Recognition of a PadR-family regulator by a helical minibinder

A tyrosine projects from a helix near the middle of this site on a transcription regulator PadR N-terminal domain-containing protein, offering a ring for packing and a hydroxyl for hydrogen bonding. Its partner here is a 63-residue minibinder. All structures and outcomes described are computed predictions, not measurements.

Target sequence: MAMNDPDAYLKKFQKELSAGTVSLALLAVLAQADAPLYGYLIAKRLERLDGVLSGKQSALYPVLRNLEGAGLLQSHVEPSASGPPRRYYRITETGRDCLRAWTAAWRATRDSVDSVLEGTHS

Starting binder: MLDKEFLEFVEDFEKKSKNEEAKKFLRSFVKDLEEVPEKEKKEVIEQAKGDFSEHLKEELKKQ

The predicted pose of the binder on its target:
């Protein structure tokens, strides 16, 4: 950690926010999708959200696997005759239940933090 | 540590694809891979190879 560098502290803070929010954003992206998505498309949709990936596109894949292991996502592999197969993800019914609960928890946290922030000199 | 085969895959994709957004994404992905824990790199690379390999095939079929 760089001492006395505000930009270094901001980057650290952004990484911590990303770590706490990326799973919520992933579920939301997949719930909104018309069809199963593969990792690159998921990352592209998340890239438009400032700070969610913190510019770490490769970090997405372990999170997807963890969510699938928890039963919140399901995947299938589309075979390829001439290359590595592509893995597509979709949200499960359990994942949709978690999305609703996590959205409510996020909104409560957001409101609580915003309430404290309104007490500052900004 | 990056796999030579993956770096060759990336160079091949950049040579063949006309999709500048996908090429930019793949370059950023390669840069970020150094921060992925070693025990996870192999699977992360294999998923990326699958994603971009199929992307390129779909792109070339349209040409």
């Amino acid at each position: 950690m760089a001492m006395n560098d505000p930009d270094a502290y901001l980057k650290k803070f952004q990484k911590e926010l990303s770590a706490g929010t990326v799973s919520l954003a992933l579920l939301a992206v997949l719930a909104q999708a018309d069809a199963p998505l593969y990792g690159y498309l998921i990352a592209k949709r998340l890239e438009r959200l400032d700070g969610v990936l913190s510019g770490k596109q490769s970090a997405l894949y372990p999170v997807l696997r963890n969510l699938e292991g928890a039963g919140l996502l399901q995947s299938h592999v589309e075979p390829s005759a001439s290359g590595p197969p592509r893995r597509y993800y979709r949200i499960t019914e359990t994942g949709r239940d978690c999305l609703r609960a996590w959205t409510a928890a996020w909104r409560a946290t957001r409101d609580s933090v915003d309430s404290v922030l309104e007490g500052t000199h900004s | 540590m990056l796999d030579k085969e993956f770096l060759e895959f990336v160079e091949d994709f950049e040579k063949k694809s006309k999709n500048e957004e996908a090429k930019k994404f793949l370059r950023s992905f390669v840069k970020d891979l150094e921060e992925v824990p070693e025990k996870e790199k192999k699977e992360v690379i294999e998923q990326a190879k699958g994603d971009f390999s199929e992307h390129l095939k779909e792109e070339l079929k349209k040409q």

That tyrosine is target Y61. Around it lie Y40, the stretch from K56 to S58, and the charged K44, R65 and R86, all met by the binder's second and third helices. Changes always refer to the binder, and each variant is built on and compared with the reference, the best design so far.

M1S replaces the binder's first residue, which has no lasting contact with the target. The variant is predicted to bind more tightly and becomes the reference. The serine makes no steady contact either. Binder S28 gains a hydrogen bond to target Q57, but the contacts do not show how the two are connected.

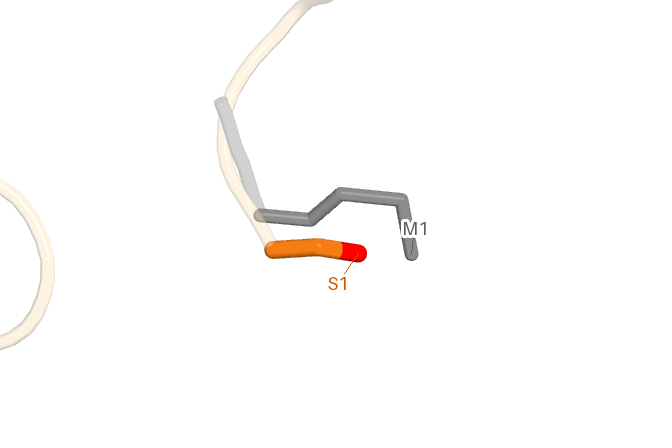
M1S, with no target residue near enough to draw; close-ups show old side chains in gray, new ones in orange and target residues in blue. In every panel, a dashed line is a polar contact in that particular model; the discussion ignores those that don't recur across predictions.

V44T alters a third-helix valine that rests against target Y61 and P62. It is predicted to improve binding greatly and is carried forward. The threonine lies against target S58 and Y61 and hydrogen-bonds to R65, which also gains a salt bridge from binder E40. Threonine probably suits this boundary between ring and charge because it keeps valine's compact shape while adding a hydroxyl.

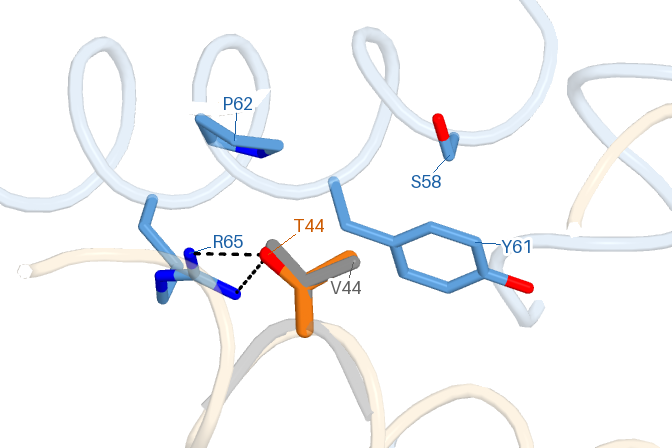
V44T beside target S58, Y61, P62 and R65.

In S28N/D32S/E46L/A48L, the second-helix D32 starts out against target K56, hydrogen-bonded to Q57 and S58. The other three only graze the target, S28 at Q57, E46 at P84 and A48 at Y61. Together the changes are predicted to improve binding, and all enter the reference. Binder S32 bonds to both the backbone and side chain of target S58, and L48 packs against Y61, while N28 and L46 remain marginal. The serine's fit and the better-covered ring are plausible reasons, though no change is tested alone.

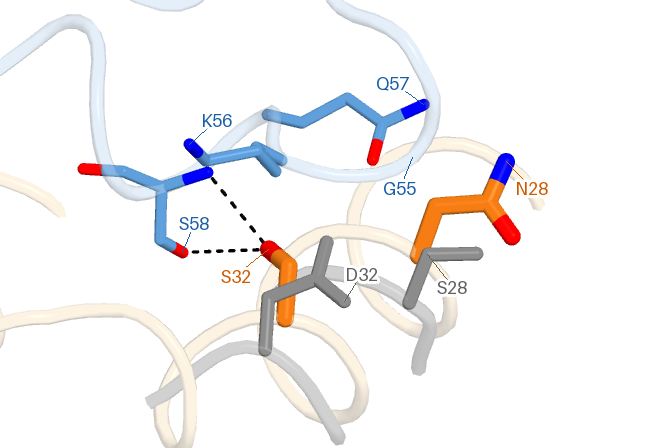
D32S and S28N near target K56, Q57 and S58.

N19D puts a charge on a binder loop residue with no steady target contact. Predicted binding is essentially unchanged, and the reference stays. The aspartate also remains off the interface. Binder F25 and F29 lose some contacts while others appear nearby, so such small rearrangements need not matter.

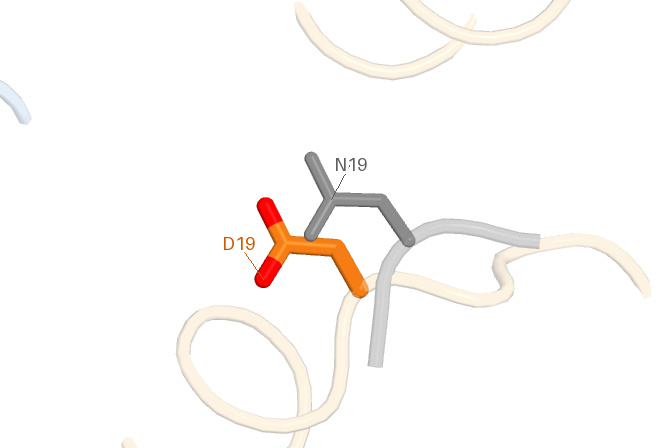
N19D, with no target residue close enough to show.

E35D/T44V/S53G/E54N alters binder E35, salt-bridged to target K15; T44, bonded to R65; S53, which skims S82; and E54, which meets S80 and R86. This variant is predicted to bind much more weakly and is set aside. N54 keeps its partners, but the shorter D35 loses target K15, and neither V44 nor binder E40 bonds to R65. Undoing V44T is a likely contributor, given that change's effect alone.

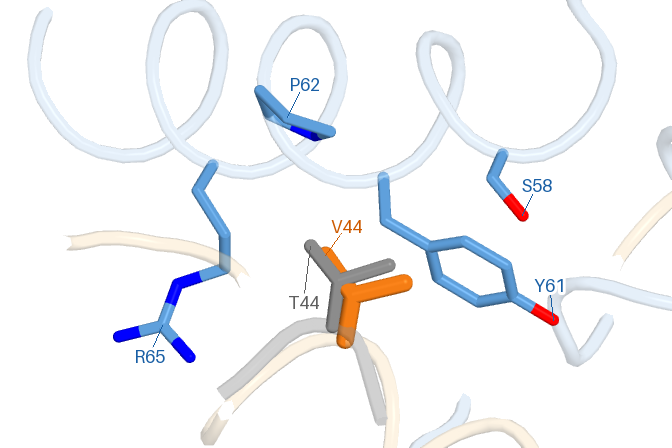
T44V among target S58, Y61, P62 and R65.

A22V/F25Y/E35R/E43A involves binder A22, at the fringe of target Y40; F25, lying across Y40, A43, K44 and E47; E35, paired with K15; and E43, against R65. The set is predicted to impair binding severely and is dropped. The binder docks differently, with V22 and Y25 out of contact, R35 at target S82, and its own A43 at Y40 and Y61. With the whole pose altered, no single cause can be assigned.

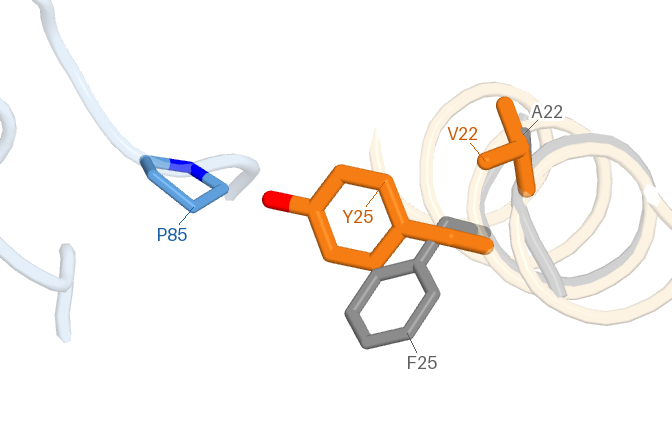
F25Y and A22V, with the old binder laid onto the new pose and target P85 drawn.

Q47S shortens a third-helix glutamine that lies on target Y61 and hydrogen-bonds to R65 and Y89. The result is predicted to bind more weakly, so glutamine stays. Serine still touches the ring but makes neither bond, presumably for lack of reach.

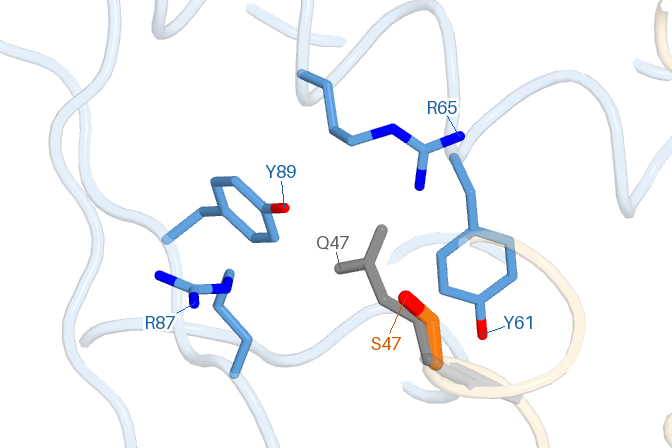
Q47S with target Y61, R65, R87 and Y89.

S32K/E35R/L48M/K49Y replaces the binder residues that meet target S58, K15, Y61 and P84, respectively. It is predicted to impair binding greatly and is not kept. No reliable docking arrangement emerges, so new contacts cannot be described. Added positive charge near target K15 and K56 may be unfavorable, but that is conjecture.

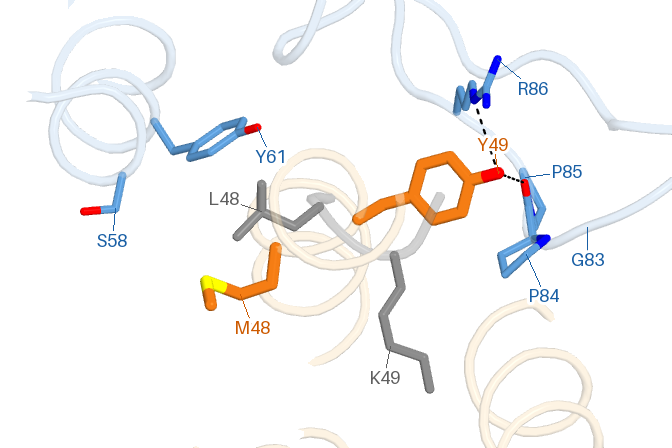
K49Y and L48M near target S58, Y61, P84 and R86.

K15R exchanges one basic residue for another on the binder's first helix, where the lysine has no stable target contact. Predicted binding stays about level, and the change is not adopted. The arginine likewise finds no partner, as expected for a conservative swap away from the interface.

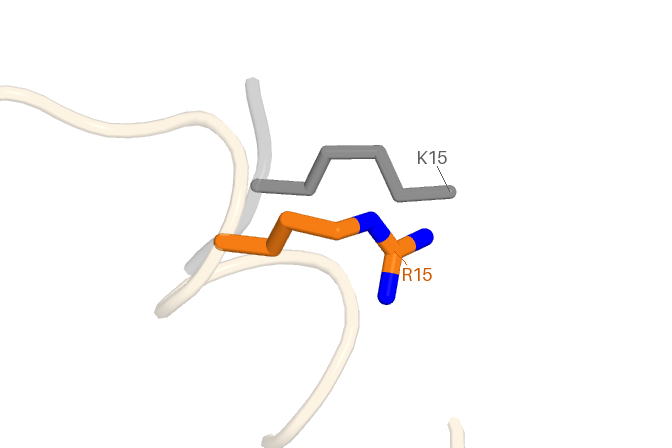
K15R, with no target residue within drawing distance.

A22G removes a second-helix methyl group that only brushes target Y40. This is predicted to impair binding, and alanine is retained. Glycine is similarly peripheral, while binder F25 slips from target K44 and E47, and F29 from Y40. Because N19D causes similar shifts without a penalty, glycine's tendency to loosen helices may be the better explanation.

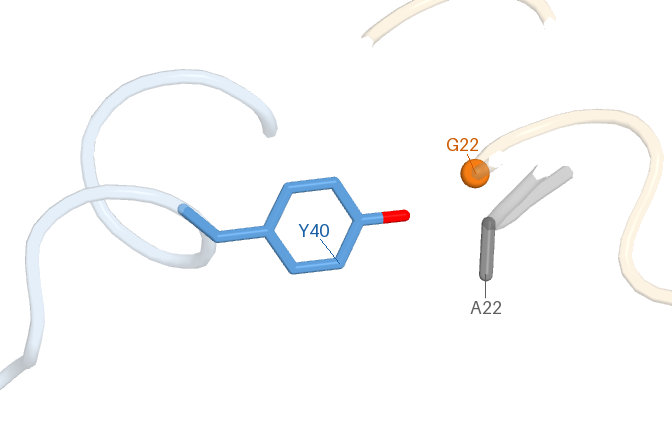
A22G next to target Y40.

N28Y/F29T/T44V/E54Q changes binder N28, at the edge of target Q57; F29, nestled among Y40, A43, Q57, S58, L60 and Y61; T44, bonded to R65; and E54, bonded to S80. The variant is predicted to bind far more weakly and is discarded. Y28 reaches the target backbone at G55 and Q54 reaches it at P84, but T29 and V44 touch only Y61. Losing the large ring and the hydroxyl at 44 probably both contribute.

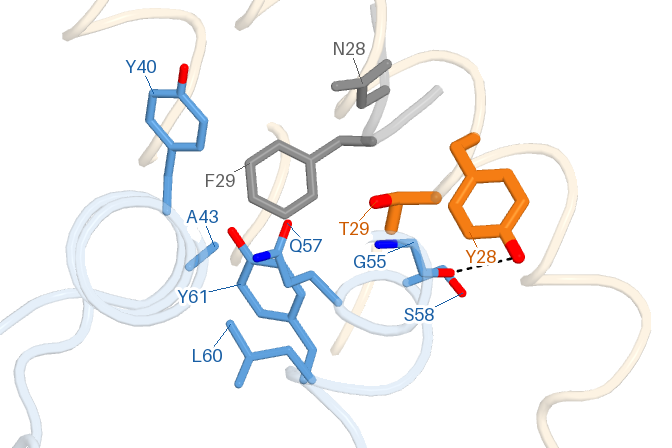
F29T and N28Y amid target Y40, G55, Q57, S58 and Y61.

Q47M substitutes a nonpolar chain of similar length for the glutamine that bonds to target R65 and Y89. It is predicted to impair binding sharply, leaving the reference in place. Methionine packs against target Y61, R65 and Y89 without hydrogen bonding. Taken with Q47S, this suggests that the position needs both reach and polarity. Covering polar groups without satisfying them may explain methionine's larger penalty.

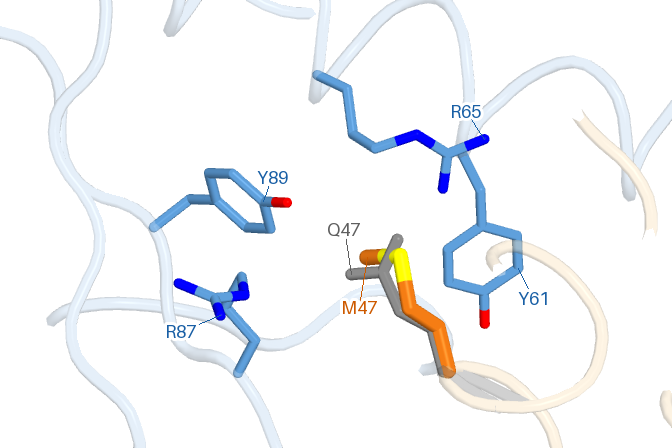
Q47M facing target Y61, R65 and Y89.

F52I replaces a third-helix ring that leans on target Y40. The variant is predicted to bind more weakly and is passed over. Isoleucine still touches Y40, but binder K57 loses its bond to target S80 and binder E58 its salt bridge to R86. The branched side chain may seat this end of the helix less well.

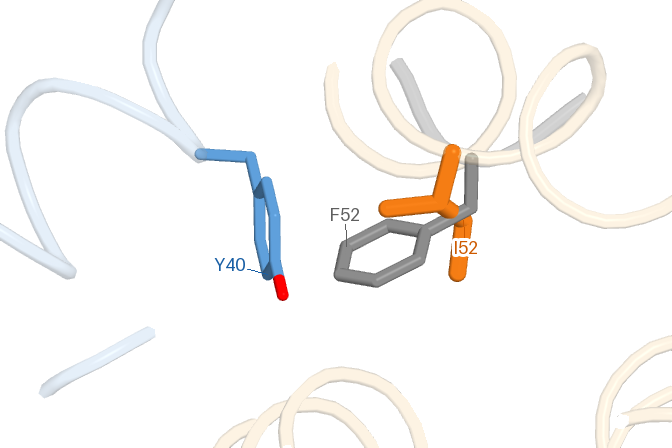
F52I against target Y40.

F25L/E40K/G50N/E54M alters binder F25, on the patch around target Y40; E40, salt-bridged to R65; G50, barely reaching P84 to R86; and E54, bonded to S80. The combination is predicted to bind much more weakly and is not carried on. L25 loses target E47, K40 bonds to N66 instead of R65, N50 rests on P84, and M54 touches S80 without bonding. The charge reversal beside R65 is one suspect among several.

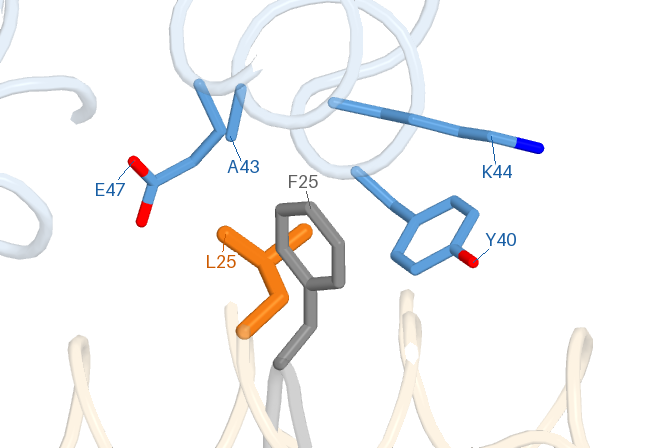
F25L with target Y40, A43, K44 and E47.

H55D exchanges another third-helix ring on target Y40 for a short acid. The change is predicted to impair binding, so histidine remains. Aspartate leaves Y40 and only grazes target R86, apparently giving up useful packing without gaining a salt bridge.

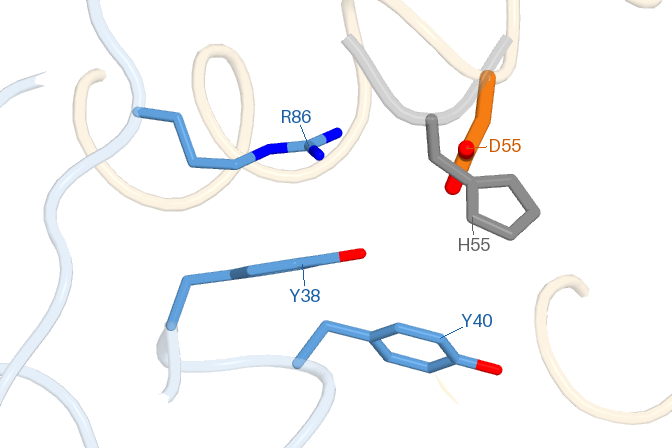
H55D near target Y38, Y40 and R86.

T44Y enlarges the threonine that sits on target Y61 and bonds to R65. This variant is predicted to bind far more weakly and is rejected. The tyrosine hydrogen-bonds to the backbone of target Q57 instead of R65, and binder F29 loses Y40 and S58. A hydroxyl seems useful here only on a side chain short enough to place it at R65 without crowding F29.

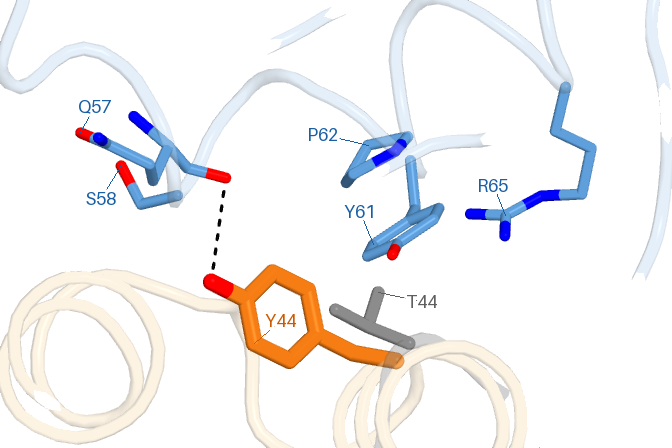
T44Y among target Q57, S58, Y61 and R65.

F25R puts a charged chain in place of the ring covering target Y40, A43, K44 and E47. It is predicted to impair binding markedly, and phenylalanine is kept. Arginine bonds to target Y40 and pairs with E47, but it leaves A43, and binder E21 loses its salt bridge to K44. The new polar contacts evidently fail to repay the loss of nonpolar packing and of that existing pair.

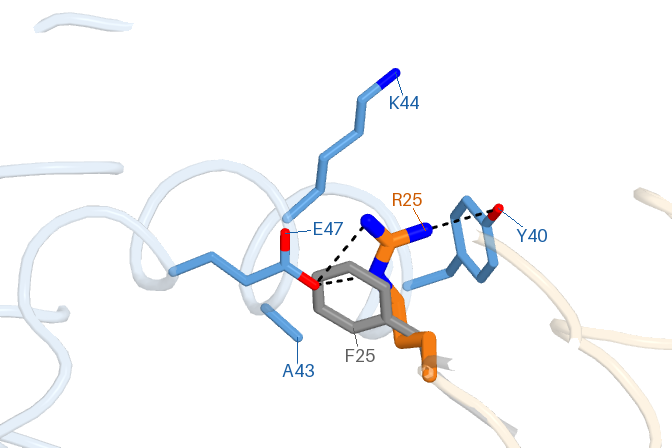
F25R over target Y40, A43, K44 and E47.

E21R/L33I/T44E/E58A changes binder E21, paired with target K44; L33, against S58; T44, bonded to R65; and E58, paired with R86. The variant is predicted to bind much more weakly, and the reference stands. R21 and E44 form salt bridges with target E47 and R65, respectively, while I33 and A58 lose contact and binder F25 and F29 shed some packing. These losses may outweigh the new pairs, though their shares cannot be separated.

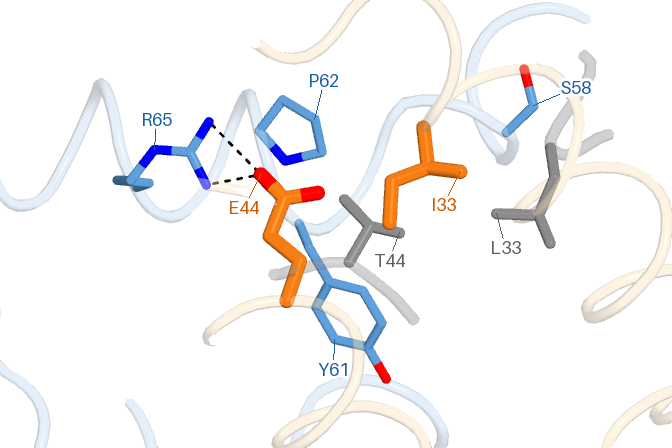
T44E and L33I beside target S58, Y61, P62 and R65.

The best design overall is M1S/S28N/D32S/V44T/E46L/A48L. It is predicted to bind far more tightly than the starting binder, with a confidently modelled interface.

Final binder: SLDKEFLEFVEDFEKKSKNEEAKKFLRNFVKSLEEVPEKEKKETILQLKGDFSEHLKEELKKQ

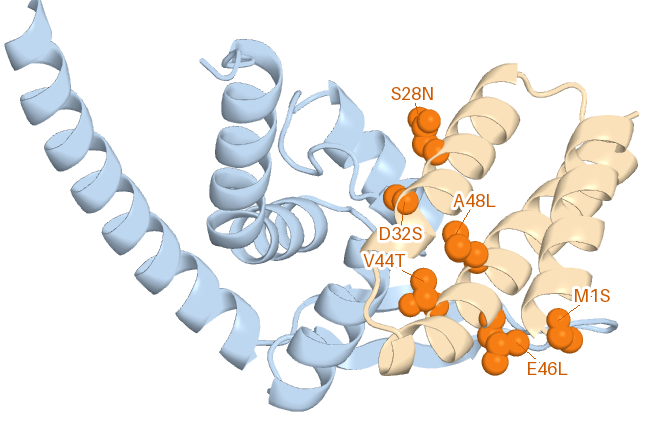
The final complex, with the target in pale blue, the binder in pale orange and side chains that differ from the start as orange spheres.

For this target, the predictions favor rings at binder positions 25, 52 and 55 around target Y40, with alanine rather than glycine at 22. Beside target Y61 and R65, they favor a small hydroxyl-bearing threonine at 44 and a long, polar glutamine at 47. Binder F29 between the two tyrosines, S32 at target S58 and L48 on Y61 are supported only by combined changes. The same holds for the binder acids at 21, 35, 40 and 58, which face target K44, K15, R65 and R86. Binder D51, bonded to target Y61 and the G39 and Y40 backbone, is never varied. The predictions argue against bulk at 44, a short or nonpolar side chain at 47, and trading the rings around Y40 for charged or aliphatic residues, even when a new salt bridge results.